# Mutational analysis of a nanobody directed at a Methylobacterium DUF6894 protein

The nanobody covered a surface of its target, a DUF6894 family protein from an unclassified Methylobacterium, where a helix bearing hydrophobic and charged side chains lay beside a strand and an adjoining loop.

Target sequence: MPRFHFNVYDGRTTIDQVGTDLNNLNEAKLEAIWLAGRMISENFEHICSCAEWRLEVADDQGLVMIRLDFSVVMSPVRPVSEKSRIDQS

Starting nanobody sequence: QVQLQESGGGLVQAGGSLRLSCTTSGLSENTQVLSWFRQAPGEEREFVGAIYLTYGYPDYADSVKGRFTISRDNAKNTFYLQMNSLKTEDTAVYYCAAHEKLLIKNYEKGAYWGQGTQVTVSS

In silico complex, binder last:
Amino acid sequence: MPRFHFNVYDGRTTIDQVGTDLNNLNEAKLEAIWLAGRMISENFEHICSCAEWRLEVADDQGLVMIRLDFSVVMSPVRPVSEKSRIDQS
Amino acid sequence: QVQLQESGGGLVQAGGSLRLSCTTSGLSENTQVLSWFRQAPGEEREFVGAIYLTYGYPDYADSVKGRFTISRDNAKNTFYLQMNSLKTEDTAVYYCAAHEKLLIKNYEKGAYWGQGTQVTVSS
Repeated sequence: MPRFHFNVYDGRTTIDQVGTDLNNLNEAKLEAIWLAGRMISENFEHICSCAEWRLEVADDQGLVMIRLDFSVVMSPVRPVSEKSRIDQS
Repeated sequence: QVQLQESGGGLVQAGGSLRLSCTTSGLSENTQVLSWFRQAPGEEREFVGAIYLTYGYPDYADSVKGRFTISRDNAKNTFYLQMNSLKTEDTAVYYCAAHEKLLIKNYEKGAYWGQGTQVTVSS
């Protein structure tokens, strides 16, 4: 049974050293989605403070097989869009 | 041999508090999640809460959020369920479990279960 490691980046990197034996990559994908959903919903205020959040599913050789990315992008305040185009240098 | 034993169950009045303990022995190095489930008569076993050992995140069922807290004492190989503001609908047999998988929504044959402890909340 293949083993998959569920590594999480939430402002720090947490490596899943032990891993989980699963039947195939599709099962690992379902585990990753479910786990990510629980982590985000249960810890949303903390996760939102991160610029980005990701979960990587790796095999025993460290090959990343699945990557989930989650980010919150705020609408910017309308920037002053024109800088002076005068090049003094 | 993996063994889990619950204790601390009993009769308590609504609004009261109770702390359950789960003493563990022989947990494998592959243990990923420690959890609490409960089962009321005539109902399916229901997830209460968990702690994901690698990440240290707790997870709670919506019905118990803000009232129940999971904690661990690694020195005693024990984890706890602190239950506050108890309601009559919290009446159930409470089970602790150890899981070698992260996905625990369907308690699987790969989990190790305690024998259960009865919690009865009277009005």

All structures and binding effects were computed rather than measured, and they may be mistaken. Each design was made from, and compared with, the best sequence up to that point, termed the parent sequence. Numbering is sequential along each chain and follows no antibody scheme. Residues belong to the binder unless assigned to the target.

## 1. p.Lys105Asp

Lys105 in CDR3 rested against target Trp34. The bottom line on p.Lys105Asp was poorer predicted binding. No reliable pose emerged, suggesting that the starting interface could not easily absorb the lost contact or the charge reversal.

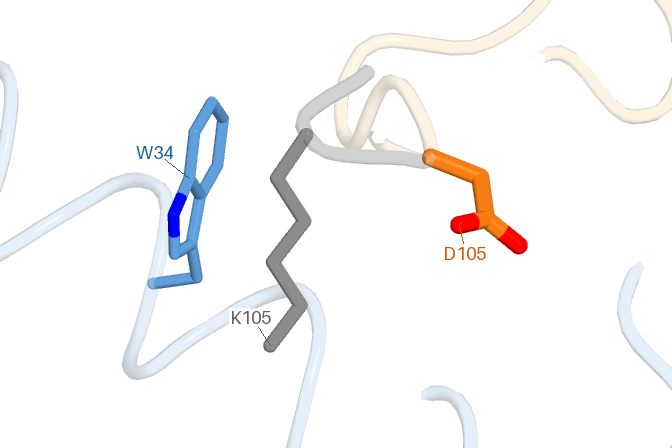
p.Lys105Asp overlaid on the parent pose, with the old side chain gray, the new one orange and target Trp34 blue. Throughout, dashed lines are the polar contacts of just the one model drawn; the text counts only contacts that most of the models share.

## 2. p.Tyr57Asp

Tyr57 in CDR2 hydrogen-bonded to target Asp10 and lay against target Met39 and Asn43. Modelling suggested that p.Tyr57Asp may render the binder less potent at binding than the parent sequence. The variant could not be placed confidently. Aspartate probably sacrificed aromatic packing while bringing negative charge near target Asp10.

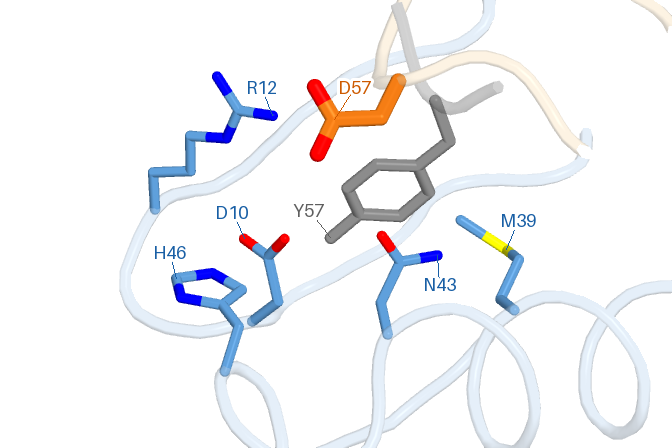
p.Tyr57Asp overlaid on the parent pose, near target Asp10, Met39 and Asn43.

## 3. p.Gln32Arg

Gln32 in CDR1 only grazed target loop residues Asp16, Val18, Gly19 and Thr20. What p.Gln32Arg did to predicted binding was improve it greatly, and this design became the parent sequence.

Arg32 formed a salt bridge with target Asp16, lay along target Val18 and Gly19, and hydrogen-bonded to target Thr20 and the Gly19 backbone. Its reach and positive, hydrogen-donating tip probably suited this acidic loop. Elsewhere, Asn30 and Tyr52 gained hydrogen bonds to target Arg3 and Trp34, respectively, while Tyr55 and Tyr57 lost theirs to target Arg12 and Asp10.

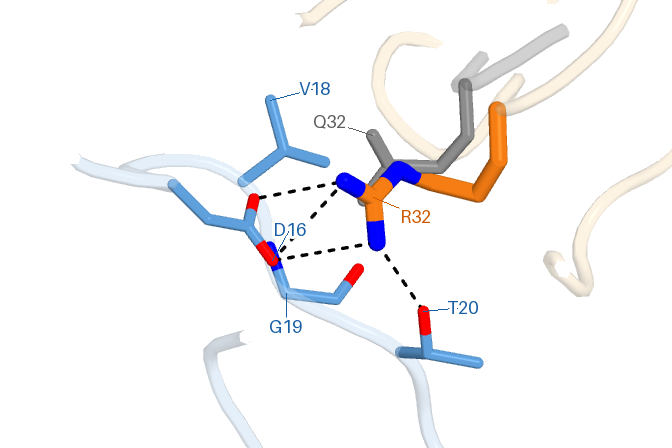
p.Gln32Arg with target Asp16, Val18, Gly19 and Thr20.

## 4. p.Thr54Ile + p.Tyr55Asp

In CDR2, Thr54 touched target Asp16, while Tyr55 hydrogen-bonded to the target Phe6 backbone and contacted target Val8, Thr14 and Leu35. In the model, these mutations rendered the binder far less sticky toward the target. No dependable pose was found. Placing a carboxylate in a largely nonpolar patch was a plausible cause, although neither mutation was tested alone.

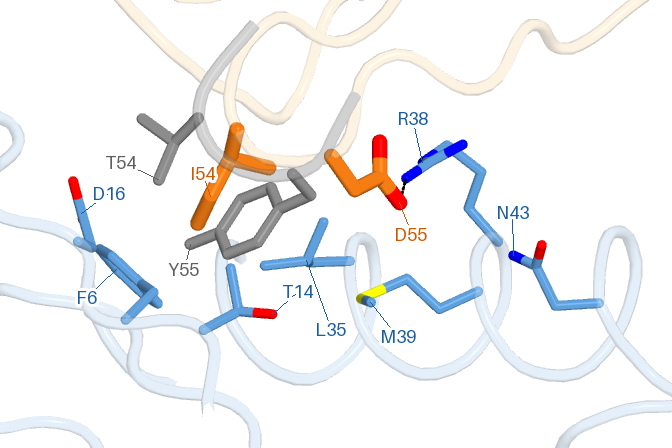
p.Thr54Ile + p.Tyr55Asp near target Phe6, Thr14, Asp16 and Leu35.

## 5. p.Tyr52Phe + p.Leu103Ile

Tyr52 in CDR2 hydrogen-bonded to target Trp34 and touched target Leu35; Leu103 in CDR3 sat against target Leu30, Glu31 and Trp34. In this variant, the predicted interaction was weakened. Ile103 kept the leucine's contacts, whereas Phe52 met target Leu35 and Arg38 without the hydrogen bond. The missing hydroxyl may have outweighed a new salt bridge between Lys101 and target Glu27.

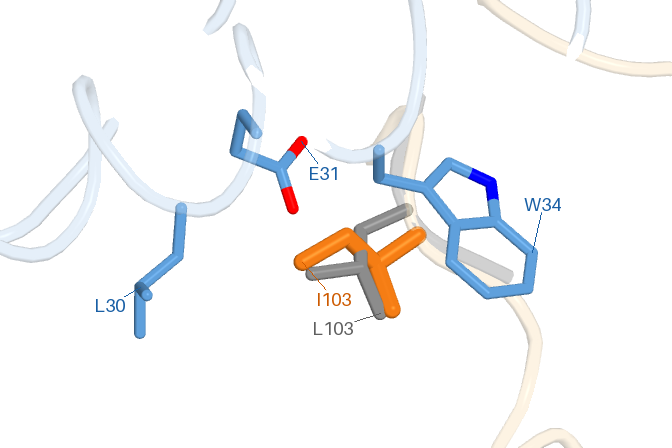
p.Leu103Ile with target Leu30, Glu31 and Trp34.

## 6. p.Asn30Pro + p.Ile104Leu

Asn30 in CDR1 hydrogen-bonded to target Arg3, and Ile104 in CDR3 brushed target Trp34. The net result of this pair was much poorer predicted binding. The pose was uncertain. Proline restricts the backbone and might have distorted the loop carrying Arg32, but an effect of Leu104 could not be excluded.

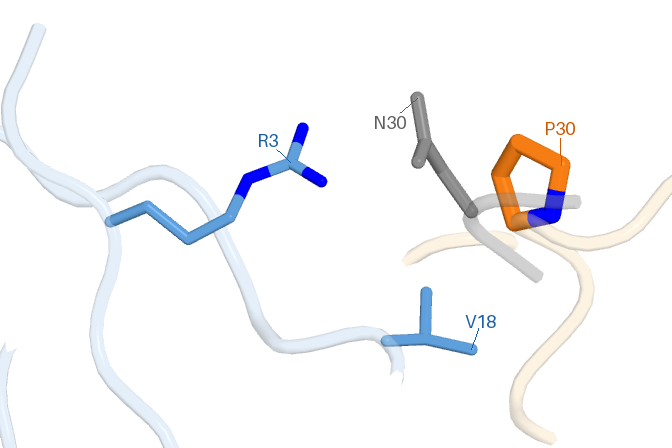
p.Asn30Pro with target Arg3 and Val18.

## 7. p.Tyr52Asp + p.Tyr57Phe

Tyr52 engaged target Trp34 and Leu35; Tyr57 lay against target Arg38, Met39 and Glu42, hydrogen-bonding to the Met39 backbone. The calculations indicated that these mutations may make the binder far less potent at binding. Asp52 held no stable contact, and Leu102 lost its backbone hydrogen bond to target Trp34. Phe57 still engaged target Arg38, Met39 and Asn43, so losing the ring at position 52 seemed the likelier cause.

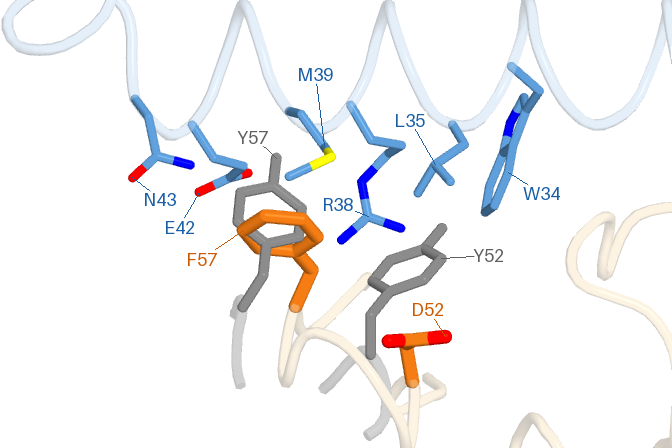
p.Tyr52Asp + p.Tyr57Phe near target Trp34, Leu35, Arg38 and Met39.

## 8. p.Tyr57Phe + p.Leu103Ile

Both original residues lay on the target helix, Tyr57 at target Arg38, Met39 and Glu42, and Leu103 at target Leu30, Glu31 and Trp34. What this pair did to modelled binding was improve it, and both mutations entered the parent sequence.

Phe57 gave up the hydrogen bond to the target Met39 backbone but added contact with target Leu35, while contacts at position 103 were unchanged. A better nonpolar fit was plausible, though neither mutation could be credited alone. Both had appeared in unfavorable designs alongside a Tyr52 replacement, further implicating position 52 in those losses.

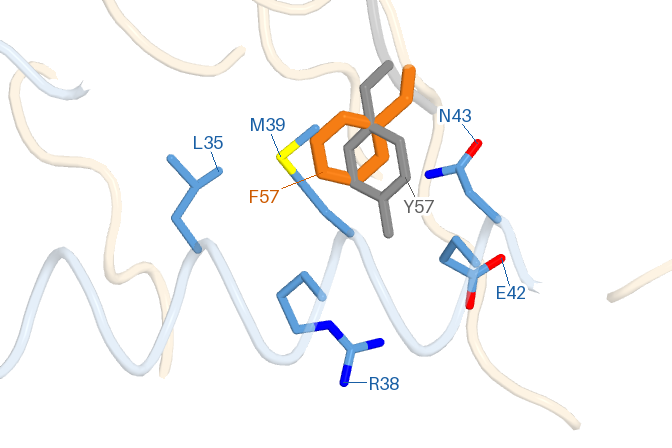
p.Tyr57Phe near target Leu35, Arg38, Met39 and Glu42.

## 9. p.Lys101Thr + p.Lys105His

In CDR3, Lys101 contacted target Thr20 and Leu22, and Lys105 contacted target Trp34. As modelled, the mutations left the binder far less sticky. It adopted a different pose, with Thr101 against target Val18 and Gly19, and His105 against target Glu31. The length or charge of one or both lysines may have favored the earlier orientation.

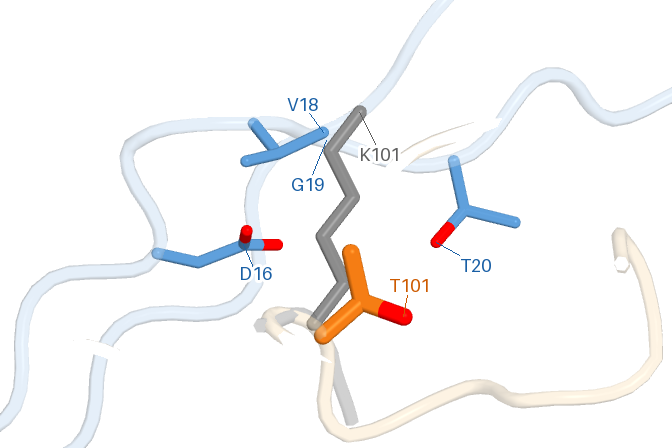
p.Lys101Thr with the parent overlaid on the new pose, near target Asp16, Val18, Gly19 and Thr20.

## 10. p.Arg32Ile + p.Ile104Val

Arg32 bonded to target Asp16, Gly19 and Thr20, whereas Ile104 skimmed target Trp34. In this variant, the computed interaction was greatly weakened. The pose changed, with Ile32 touching target Thr14 and Val104 making no lasting contact. Isoleucine cannot reproduce arginine's salt bridge or side-chain hydrogen bonds, which probably accounted for the loss.

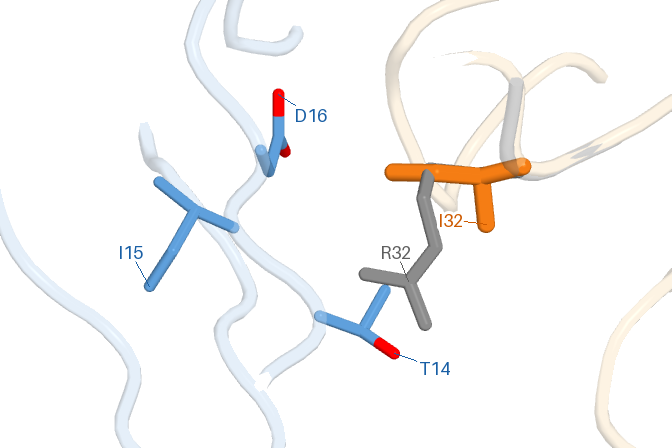
p.Arg32Ile with the parent overlaid on the new pose, near target Thr14, Ile15 and Asp16.

## 11. p.Tyr52Asp + p.Asp59Lys

Tyr52 engaged target Trp34 and Leu35, while Asp59 in CDR2 formed a salt bridge with target Arg38 close to the like-charged target Glu42. The bottom line was much poorer predicted binding. No trustworthy pose resulted. Any attraction of Lys59 to target Glu42 was presumably outweighed by loss of the tyrosine, repulsion from target Arg38, or both.

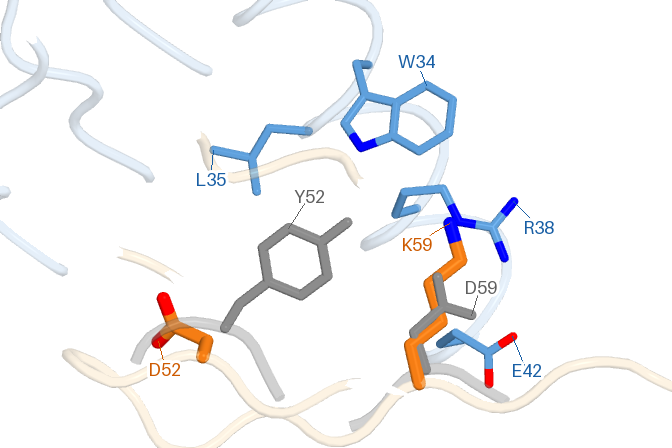
p.Tyr52Asp + p.Asp59Lys overlaid on the parent pose, near target Trp34, Leu35, Arg38 and Glu42.

## 12. p.Tyr55Trp + p.Pro58Phe

Tyr55 hydrogen-bonded to the target Phe6 backbone and touched target Val8, Thr14 and Leu35; Pro58, also in CDR2, scarcely reached target Glu42. Predictions suggested that this pair may render the binder more potent at binding, and the design became the parent sequence.

Trp55 retained the tyrosine's interactions and added packing against target Phe6, Asp16 and Met39. Phe58 remained marginal, and Lys101 exchanged its contact with target Thr20 for a salt bridge to target Glu27. The larger indole probably filled the patch better while still donating a hydrogen bond, although removing the proline might also have helped.

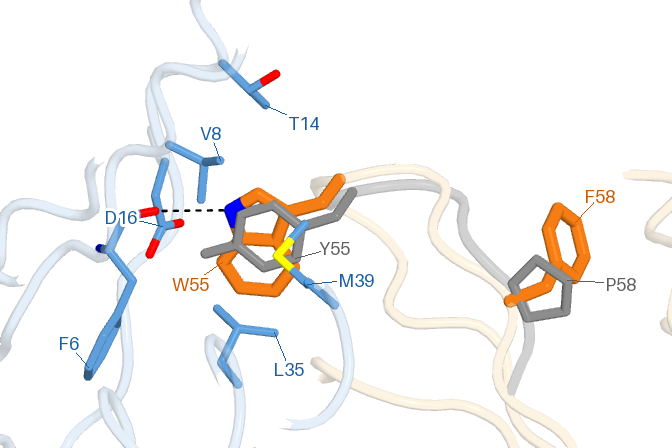
p.Tyr55Trp + p.Pro58Phe with target Phe6, Val8, Thr14, Asp16, Leu35 and Met39.

## 13. p.Thr54Ser + p.Leu102Ala

Thr54 touched target Asp16. Leu102 in CDR3 nestled against target Phe6 and Leu35, its backbone hydrogen-bonding to target Glu31 and Trp34. What these mutations did to expected binding was reduce it. Ala102 kept the backbone bonds but lost the packing, and Trp55 parted from target Val8. A new hydrogen bond from Ser54 to target Asp16 apparently could not offset the lost hydrophobic contact.

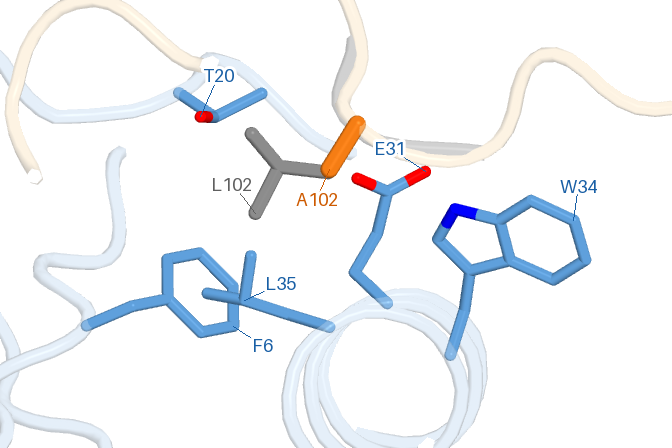
p.Leu102Ala near target Phe6, Glu31, Trp34 and Leu35.

## 14. p.Lys105Asp

In the parent sequence at this stage, Lys105 still leaned on target Trp34. In the prediction, p.Lys105Asp made the binder neither appreciably more nor less sticky, and it was not retained. Asp105 made no persistent contact. The same mutation had been unfavorable in design 1, so the intervening changes may have made this contact dispensable.

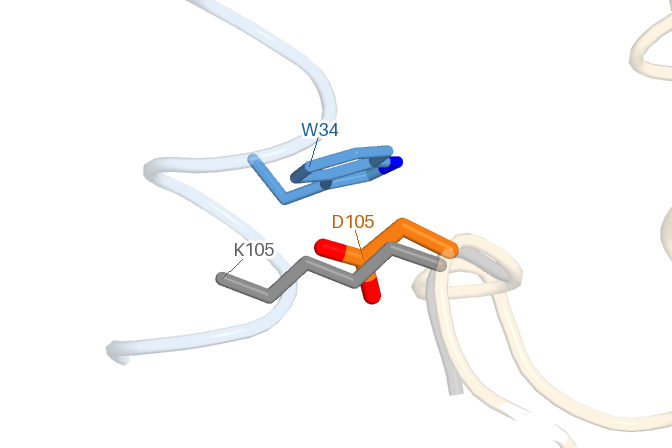
p.Lys105Asp with target Trp34.

## 15. p.Lys105Asp + p.Asn106Tyr

Lys105 touched target Trp34, while its CDR3 neighbor Asn106 had no regular partner on the target. In this variant, the predicted interaction was essentially preserved, and the parent sequence was kept. Neither new residue engaged the target consistently, suggesting that the added ring lay outside the useful interface.

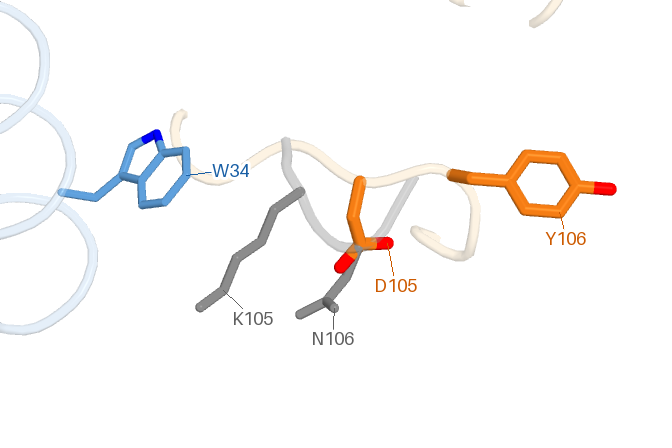
p.Lys105Asp + p.Asn106Tyr with target Trp34.

## 16. p.Ile104Val + p.Asn106Tyr

Ile104 lightly touched target Trp34, and Asn106 lacked a stable contact. Overall, this pair left computed binding about unaffected and was not adopted. Val104 still grazed target Trp34 and Tyr106 found no partner, consistent with both positions being peripheral.

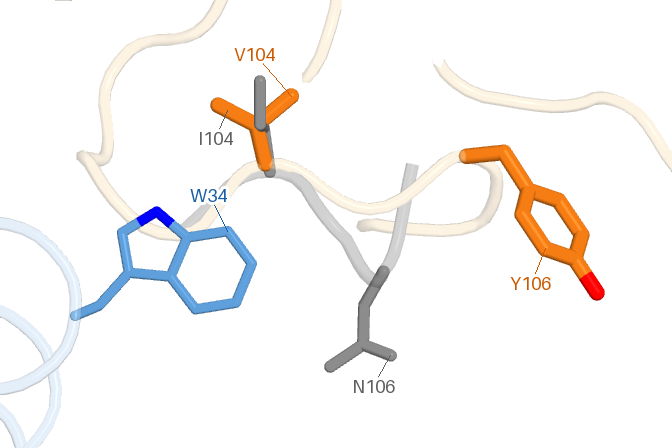
p.Ile104Val + p.Asn106Tyr with target Trp34.

## 17. p.Asn30Lys + p.Ile104Val

Asn30 hydrogen-bonded to target Arg3, and Ile104 brushed target Trp34. Modelling indicated that these mutations may leave the binder about equally potent at binding, so the parent sequence stood. Lys30 formed a salt bridge with target Asp21 but approached the positive target Arg3, effects that may have cancelled. Val104 remained marginal, and its tolerance here and in design 16 pointed to p.Arg32Ile as the liability in design 10.

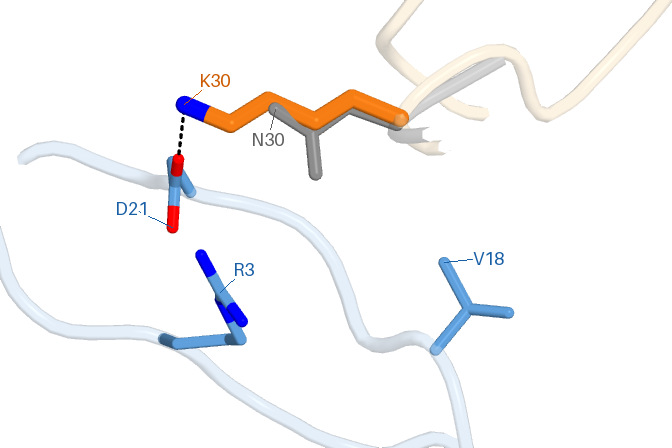
p.Asn30Lys with target Arg3, Val18 and Asp21.

## 18. p.Tyr52Phe + p.Leu102Val

Tyr52 and the Leu102 backbone each hydrogen-bonded to target Trp34, and the leucine side chain met target Phe6 and Leu35. The predicted effect of this pair on binding was to reduce it. Both new residues lay against target Trp34 and Leu35, but neither hydrogen-bonded to the tryptophan, and Val102 did not reach target Phe6. Arg32, Trp55 and Phe57 also lost some packing. The missing hydroxyl, the shorter valine or both could have been responsible.

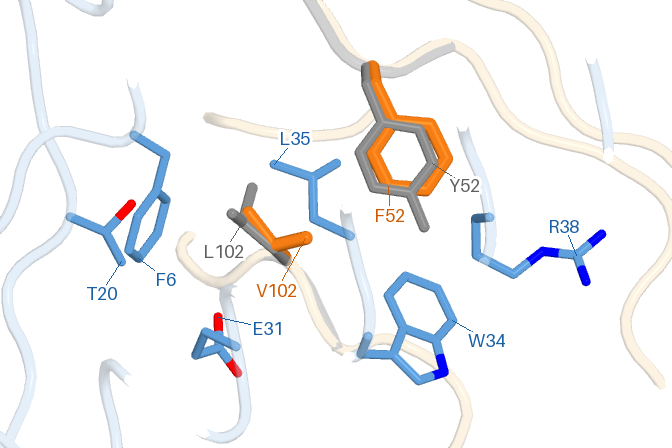
p.Tyr52Phe + p.Leu102Val near target Phe6, Glu31, Trp34 and Leu35.

## 19. p.Tyr52Leu

Tyr52 hydrogen-bonded to target Trp34 and rested on target Leu35. In the p.Tyr52Leu variant, the modelled interaction was greatly weakened. Leu52 hardly reached either residue, and Leu102 lost its backbone bond to target Trp34. This single mutation suggested that hydrophobicity could not substitute for tyrosine's reach and hydroxyl.

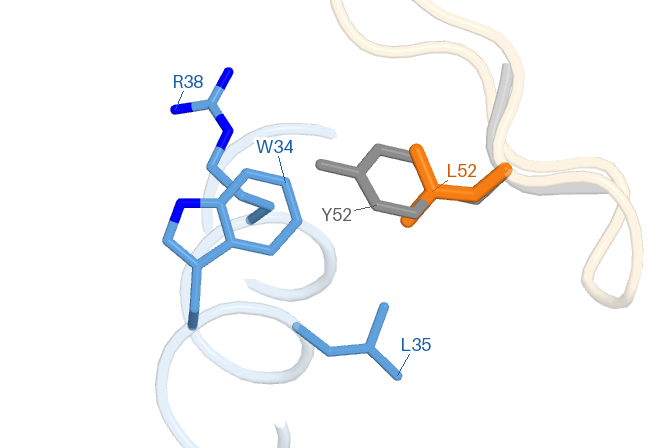
p.Tyr52Leu with target Trp34, Leu35 and Arg38.

## Final sequence and preferences of the target

The best sequence was design 12, carrying p.Gln32Arg + p.Tyr55Trp + p.Tyr57Phe + p.Pro58Phe + p.Leu103Ile. It was predicted to bind far better than the starting nanobody, and its interface was modelled with confidence.

Final sequence: QVQLQESGGGLVQAGGSLRLSCTTSGLSENTRVLSWFRQAPGEEREFVGAIYLTWGFFDYADSVKGRFTISRDNAKNTFYLQMNSLKTEDTAVYYCAAHEKLIIKNYEKGAYWGQGTQVTVSS

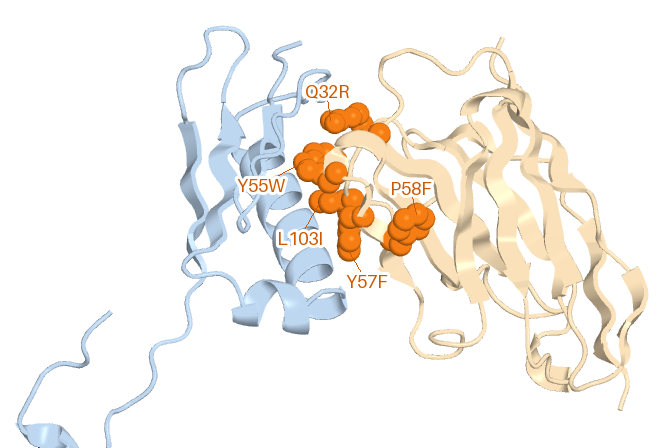
The final complex, with the target pale blue, the binder pale orange and side chains that differ from the start as orange spheres.

The predictions favored arginine at position 32 to grip the target loop around Asp16, and tyrosine at 52 to engage target Trp34 and Leu35. They also favored a large hydrogen-donating aromatic at 55 beside target Phe6, an aromatic ring at 57 against target Met39, leucine at 102 against target Phe6 and Leu35, and a branched hydrophobic residue at 103 on the helix. Much of this evidence came from paired mutations. Asp59, Lys65 and Lys101 complemented the charges of target Arg38, Glu42 and Glu27, respectively.

The predictions disfavored every design that replaced Tyr52 or Arg32, shortened Leu102, or put aspartate at 55 or 57. Proline at 30, lysine at 59 and the combination of Thr101 with His105 also warranted caution. Positions 104 to 106 tolerated several changes once the central contacts were established, but offered no predicted gain.